The starting design was a 91-residue minibinder, modelled against L-threonylcarbamoyladenylate synthase from a Gemmatimonadota bacterium.

Target sequence: MRISRSRRCYSTCTGPFEGSKVCKPAVADISVLDLRAGVKHGGELDQVVRHVRIGGLVAHPTETVYGIGGLATAAGIAALRRLKKRPEERPFLVLLPSVDAVPDLVWTEDACELASVFWPGALTLVLADPSGSFPPGVRSATGGVAVRVTSHPVTRMLVERLGVPLTSTSANTPDAPSATTGEEALSVVTSAGFGEEVWVLDAGRLSPSAPSTVVDCTGAFPVVLRAGATPVHRLRCVLPGIHGDR

Starting binder sequence: MENITKEELKKLLEENKQYESKSKTFTDANGDERIYYLVFDKEEKKTLAFVFDKDGNLVDSFSMDADEVPYDQLEAIVLSHHFFGGVDDLI

Backbone model:
């Protein structure tokens, strides 16, 4: 009797040279939905919505880069951390179905104005969460929550049909650029997603973009934390007193 | 100031009464220990922050008008930048 050294528990492929042995956790963990032609009615997303509602993860497009996320629950955050392997104190942003989805966050007049002009779009706002409506891992140690309404039609429809905030972080391996194609997002999930159930929404190659611009609205006045895809000069046209980043 | 070390900054702050300062250590988003110096320049009316690695090498710094960023709010802004700025994890 020979013990086989050909066990490939992390192989997802069934290619002709793999000896037909499929590692059950790796094969069972990843599904791909081809959305390169777009989403027609949203019914194509129904299985993905059910998957996320039961605690599954999704790799998804945005107008900036591909992200990976799930429910903004302790279990969903833990699953995302196992895949992404990041320090606990680093909060995940949440993608919103609408501004009305997070009524317990502090919507300052400035935050409302920025959201009304730039959302849907590549702008992230950090808002105070004094009631603790989000768990640690989304709510930072100082009580801030990063929120955005994406303009990407696939992910916007996903989050709208989900009806609750979706956590998200960049789809990349450590020190690598964020994924900008569905194949790159699949590669990241394949390399890091063992033990998790992940859907990949392949919307093809994204248009070149910086990541979102980030504005902190938790303090007495708004502060630009990162100059990204939404130009700071446009923010300053709306809020002349906005601080930071020149 | 571009390549100031932590020890050079400490000496500058001790030798000059125009500065008020405090420091705090944090673990950054990548799990690395960082030392923040929060500085108020009373003469130029500037608020400044300096971020050092565990070896005392400058990682980041910035300066703002104190009228725009009051010194007593600088720590909250630095922490918000630490949590939400700087790295590409935020899409």

The binder's second helix lay against target Val223 and Leu225, with its Ser80 hydrogen-bonded to target Asp216. In the tail that followed, Phe84 rested on target Pro91 and Val126, Asp89 formed salt bridges with target Arg86 and Arg90, and the terminal Ile91 nestled among target Val65, Leu93 and Leu95.

All structures and binding effects here are computed estimates, not measurements. Each variant was built on the best sequence so far, the working design, and its mutations were kept only if it came out ahead.

The sequence containing Leu79→Asn + Phe84→Trp + Asp88→Gln + Asp89→Lys was predicted to bind more loosely than the start. It had no reliable placement on the target. A lysine facing two target arginines may have been repelled, and tryptophan may have crowded the phenylalanine's site, but the four effects could not be separated.

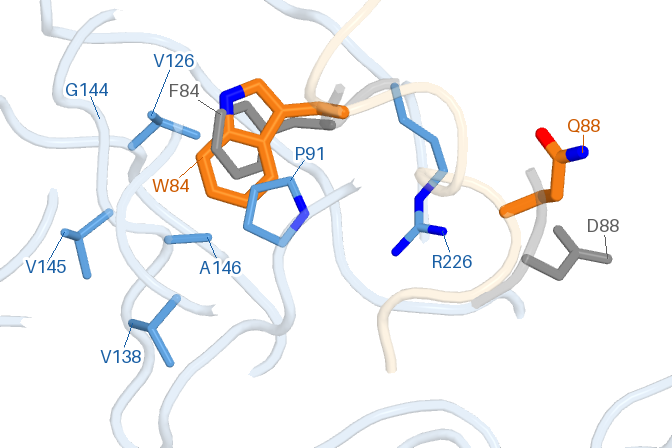
Phe84→Trp and Asp88→Gln, with old side chains gray, new ones orange, and target residues including Pro91, Val126 and Arg226 blue. Dashes in these pictures mark polar contacts in a single prediction; the text goes by what most predictions agree on, which may be fewer bonds.

The Ala29→Glu + Asp89→Val variant seemed, by prediction, to bind about as strongly as the working design. Valine gave up both of the aspartate's salt bridges, while Glu29, in a binder loop, found one with target Arg81. Gains may have offset losses, and neither mutation was kept.

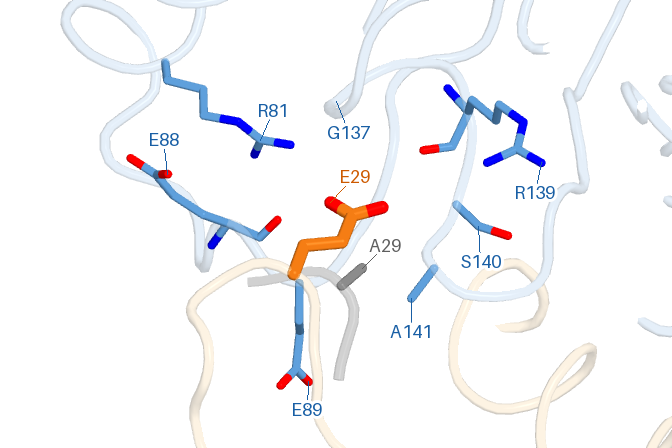
Ala29→Glu near target Arg81 and Glu89, with the old binder laid onto the new pose.

Ala29→Asp + Gln73→Val + Asp89→Tyr + Ile91→Trp came out as a large predicted impairment. The model could not settle on a pose. Two bulky aromatics may have been too much for the closely fitted tail, though that remains a guess.

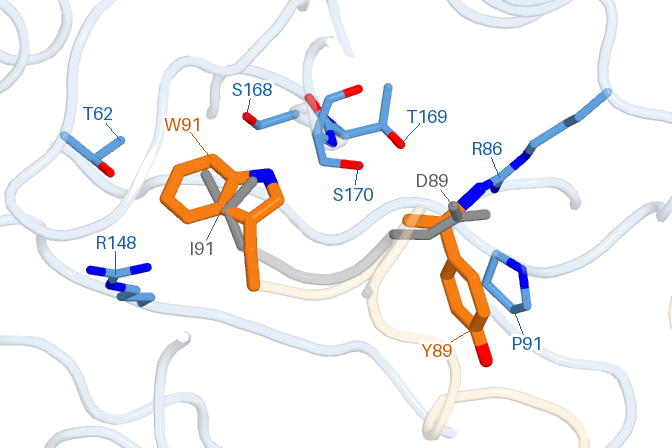
Ile91→Trp and Asp89→Tyr with target Arg86, Arg148 and Ser170.

With Asn30→Tyr, affinity was expected to increase, and this became the working design. The loop residue only grazed target Arg90 before and after, so its own contacts explained little. Elsewhere, binder Ser80 met target Val223, binder Val87 met target Val214, and the backbone of binder Phe83 bonded to target Thr142, suggesting a better overall fit.

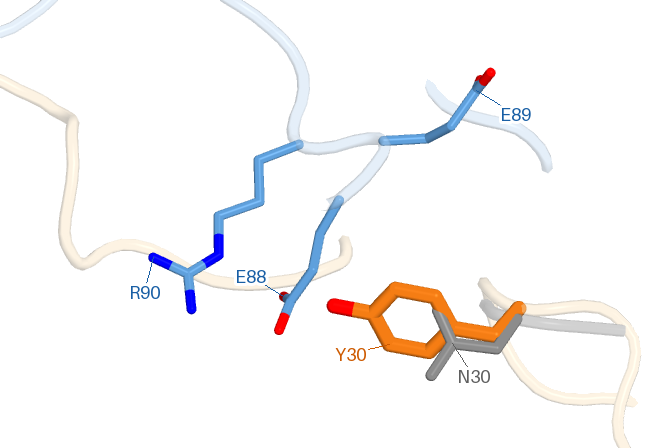
Asn30→Tyr beside target Glu88, Glu89 and Arg90, with the old binder superimposed on the new pose.

For Thr27→Lys, the computed binding verdict was strongly unfavorable. Threonine, on the first strand, had made no lasting contact, whereas lysine reached target Glu89. The binder shifted and lost its recently gained Ser80 and Phe83 contacts with target Val223 and Thr142, which probably outweighed the new ones.

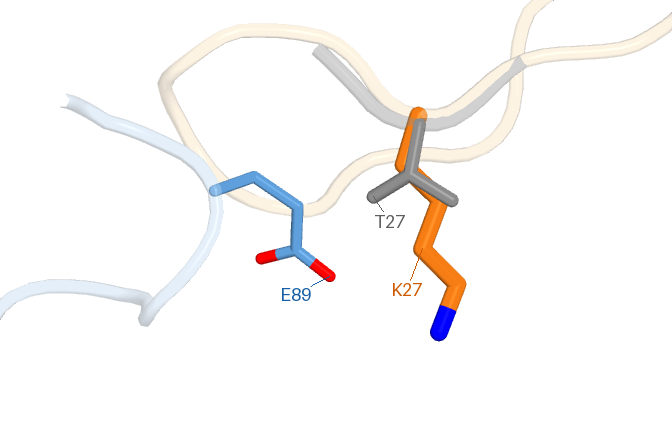
Thr27→Lys and target Glu89, with the old binder laid onto the new pose.

After Ala76→Gly, the binder showed a loss in predicted affinity. Alanine's methyl group, on the second helix, had touched target Phe221. Glycine lost that contact and the pose moved, and its flexibility may also have weakened the helix.

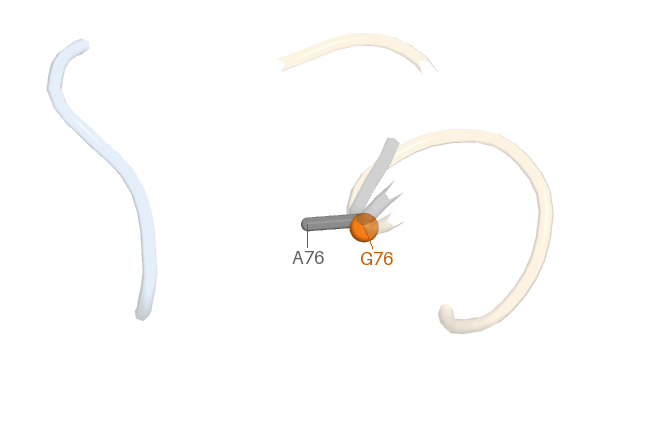
Ala76→Gly, with the old binder overlaid on the new pose and no target residue close enough to draw.

The sequence containing Ala76→Gln + Phe83→Ala was predicted to bind far more tightly, and both mutations joined Tyr30 in the working design. Gln76 lay along target Gly219, Ala220 and Phe221, hydrogen-bonding to the backbone of the last two. Ala83 retained the contacts with target Thr142 without a ring. An amide suits exposed loop backbone, making glutamine a plausible contributor, but neither mutation was tested alone.

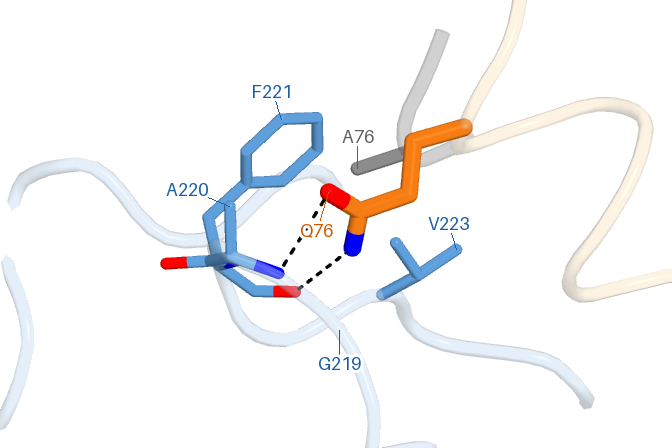
Ala76→Gln with target Gly219, Ala220, Phe221 and Val223.

The Lys22→Arg + Leu90→Tyr variant appeared in the model to bind less strongly than the working design. Binder position 22 stayed off the interface. In the tail, tyrosine kept leucine's contacts and added target Phe92 and Ala146, but binder Ala83 lost hold of target Thr142. The contacts did not establish which mutation was responsible.

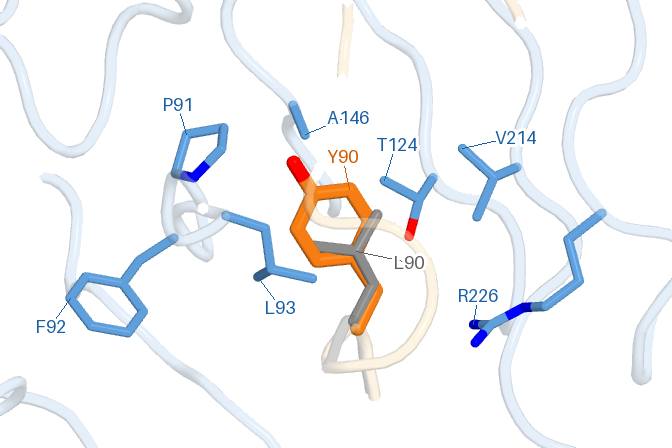
Leu90→Tyr among target Phe92, Leu93, Ala146 and Val214.

Glu68→Asp + Ser80→Arg + His81→Phe + Gly85→Asp amounted to a severe predicted impairment. Arg80 gained a salt bridge with target Asp216, as did Asp85 with target Arg90. However, Phe81 could not make histidine's hydrogen bond to target Arg246, and binder Gln76 lost its bond to target Ala220. The long arginine may have disturbed the helix's fit.

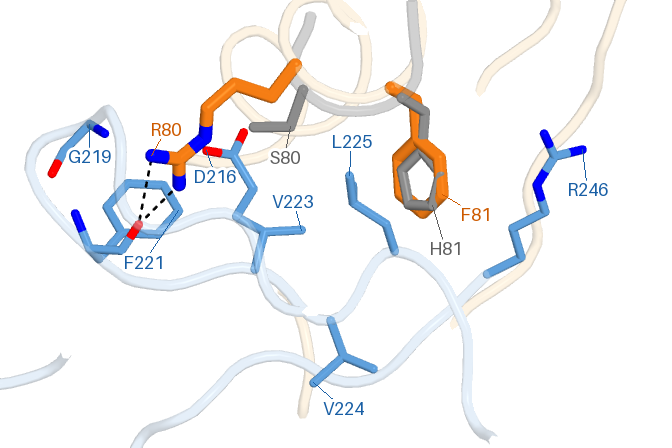
Ser80→Arg and His81→Phe with target Asp216, Phe221, Leu225 and Arg246.

With Phe62→Trp + Gln73→Thr + Gly85→Asp + Ile91→Ser, affinity was expected to decrease. Trp62 still leaned on target Arg246, Asp85 found no steady partner, and Thr73 lacked glutamine's hydrogen bond to target His243. Ser91 surrendered the hydrophobic contacts with target Val65, Leu93 and Leu95, a likely part of the cost.

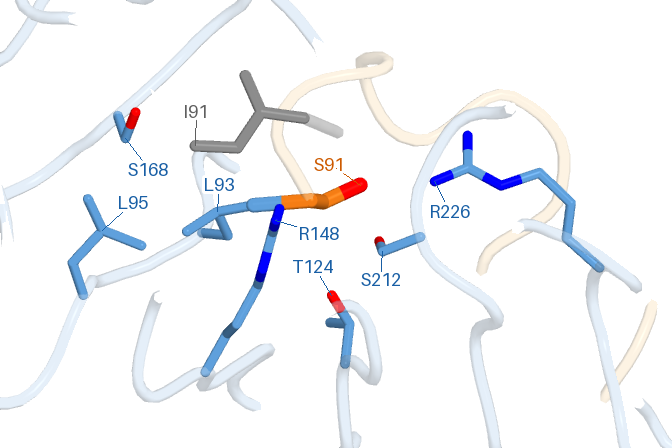
Ile91→Ser with target Leu93, Leu95, Ser212 and Arg226.

For Asp60→Glu + Ile91→Glu, the modelled binding verdict was unfavorable. Asp60, on the binder's fourth strand, had paired with target Arg246, and glutamate lost that salt bridge despite carrying the same charge. Glu91 made hydrogen bonds to target Ser168 and Thr169 but left target Leu93 and Leu95. The polar gains apparently did not cover the losses.

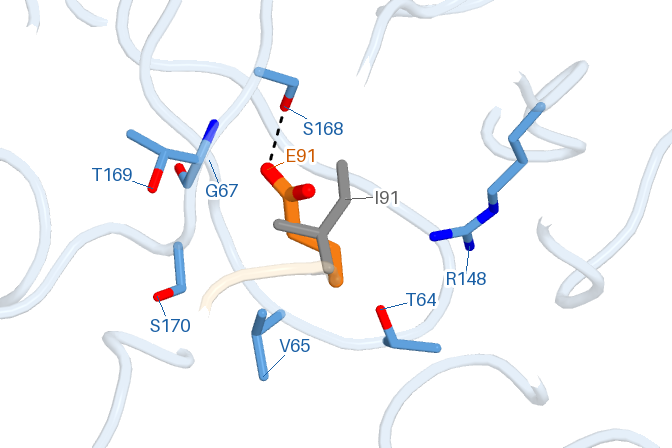
Ile91→Glu with target Val65, Arg148, Ser168 and Thr169.

After His81→Ala, the binder showed a large loss in computed affinity. Histidine had reached from the second helix to press against target Leu225 and hydrogen-bond with target Arg246, and alanine scarcely reached either. As a lone mutation, this was good evidence that the histidine's mix of bulk and polarity mattered.

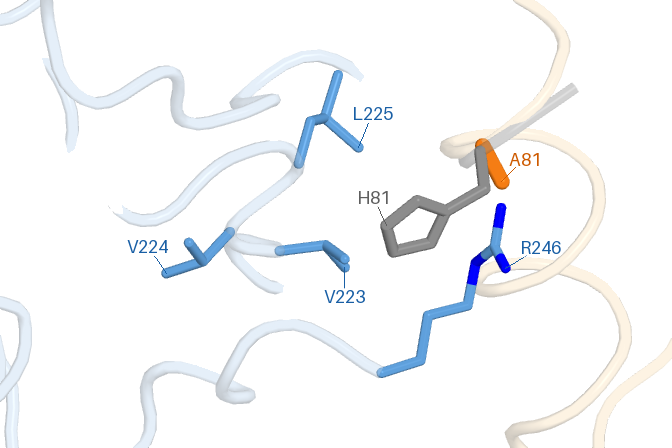
His81→Ala with target Val223, Leu225 and Arg246.

The sequence containing Asp60→Pro + Ile91→Val was predicted to bind far more loosely. Proline removed the salt bridge to target Arg246, and binder Phe62 and His81 also lost their packing against that arginine, perhaps because proline distorted the strand. The shorter valine no longer reached target Leu95.

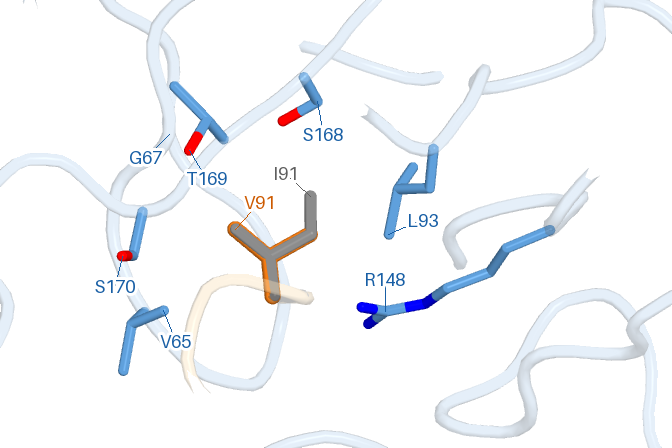
Ile91→Val with target Val65, Leu93, Arg148 and Ser170.

The Ile77→Leu + Ala83→Val variant seemed, by prediction, to bind less strongly than the working design. On the helix, isoleucine had touched target Phe221, Val223 and His243, while leucine kept only Val223, suggesting that branching mattered. Val83 remained against target Thr142 but lost the backbone hydrogen bond.

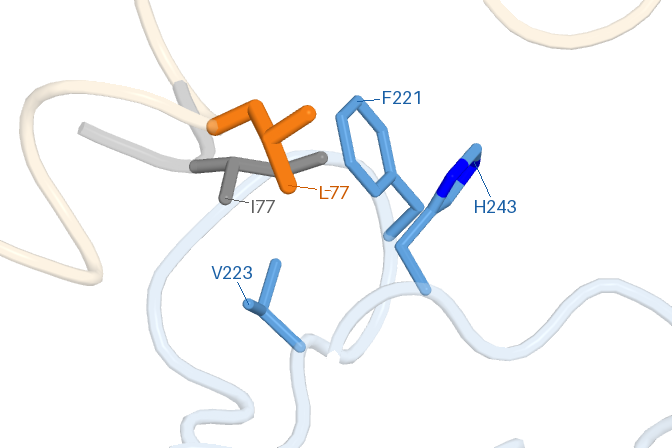
Ile77→Leu with target Phe221, Val223 and His243.

Thr25→Ser + Ala83→Gln + Gly85→Ala + Leu90→Tyr came out as a predicted improvement, and all four entered the working design. Ser25 sat outside the interface, Gln83 preserved the contacts with target Thr142, and Ala85 settled against target Arg90, which glycine had only brushed. Tyr90 again reached target Ala146, and this time it hydrogen-bonded to the backbone of target Pro91. The same tyrosine had appeared in a losing variant, so either its value depended on its neighbors or the other mutations made the difference.

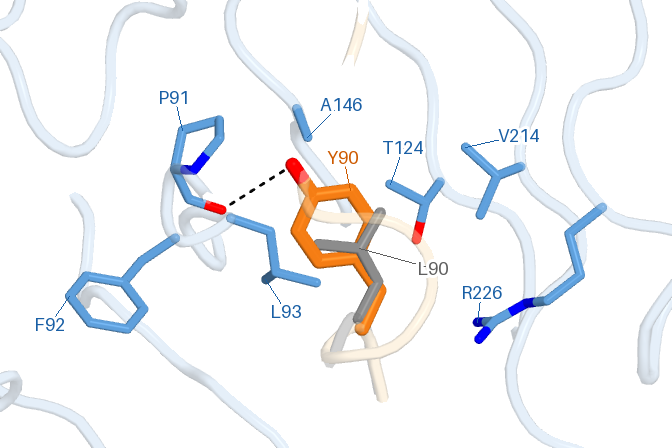
Leu90→Tyr with target Pro91, Leu93, Ala146 and Val214.

With Ser80→Asn, affinity was expected to fall sharply. Asparagine kept the hydrogen bond to target Asp216 and added others to target Thr142 and Thr218. Yet it lost contact with target Val223, and binder Gln76 came away from target Gly219. As with arginine earlier, a larger side chain may have unseated the helix.

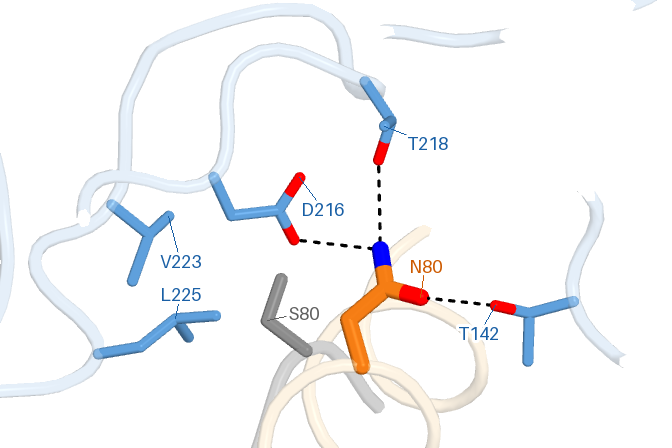
Ser80→Asn with target Thr142, Asp216, Thr218 and Val223.

The best design overall therefore carried Thr25→Ser + Asn30→Tyr + Ala76→Gln + Phe83→Gln + Gly85→Ala + Leu90→Tyr. It was predicted to bind far better than the start, with a confidently modelled interface.

Final binder sequence: MENITKEELKKLLEENKQYESKSKSFTDAYGDERIYYLVFDKEEKKTLAFVFDKDGNLVDSFSMDADEVPYDQLEQIVLSHHQFAGVDDYI

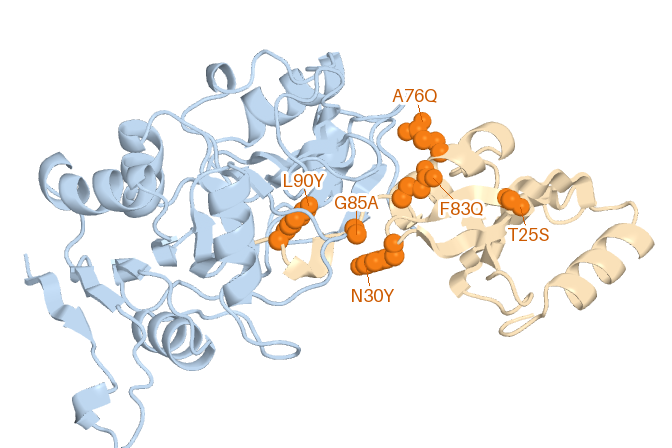
The whole final complex, with the target pale blue, the binder pale orange and side chains that differ from the start as orange spheres.

The predictions favored a binder with a closely seated helix and a well-anchored tail. On the helix, that meant glutamine at 76 for the target's loop backbone, isoleucine at 77 against target Phe221, a small serine at 80 for target Asp216, and histidine at 81 against target Leu225 and Arg246. Binder Asp60 held that same arginine from the fourth strand, and tyrosine at loop position 30 helped, possibly indirectly.

In the tail, they favored hydrophobic or aromatic side chains at 84, 87 and 90, and isoleucine at 91 to reach target Val65, Leu93 and Leu95, although replacements at 91 always came with other mutations. Binder position 83 seemed to need its backbone bond to target Thr142 more than a ring. Binder Asp89 suited the target's nearby positive charges, though one variant did as well without it.

The changes to avoid, on these predictions, were lysine at 27, glycine at 76, a larger residue at 80, alanine at 81, and probably any swap at 60 or 91. Extra hydrogen bonds and salt bridges tended not to pay when they displaced contacts the binder already had.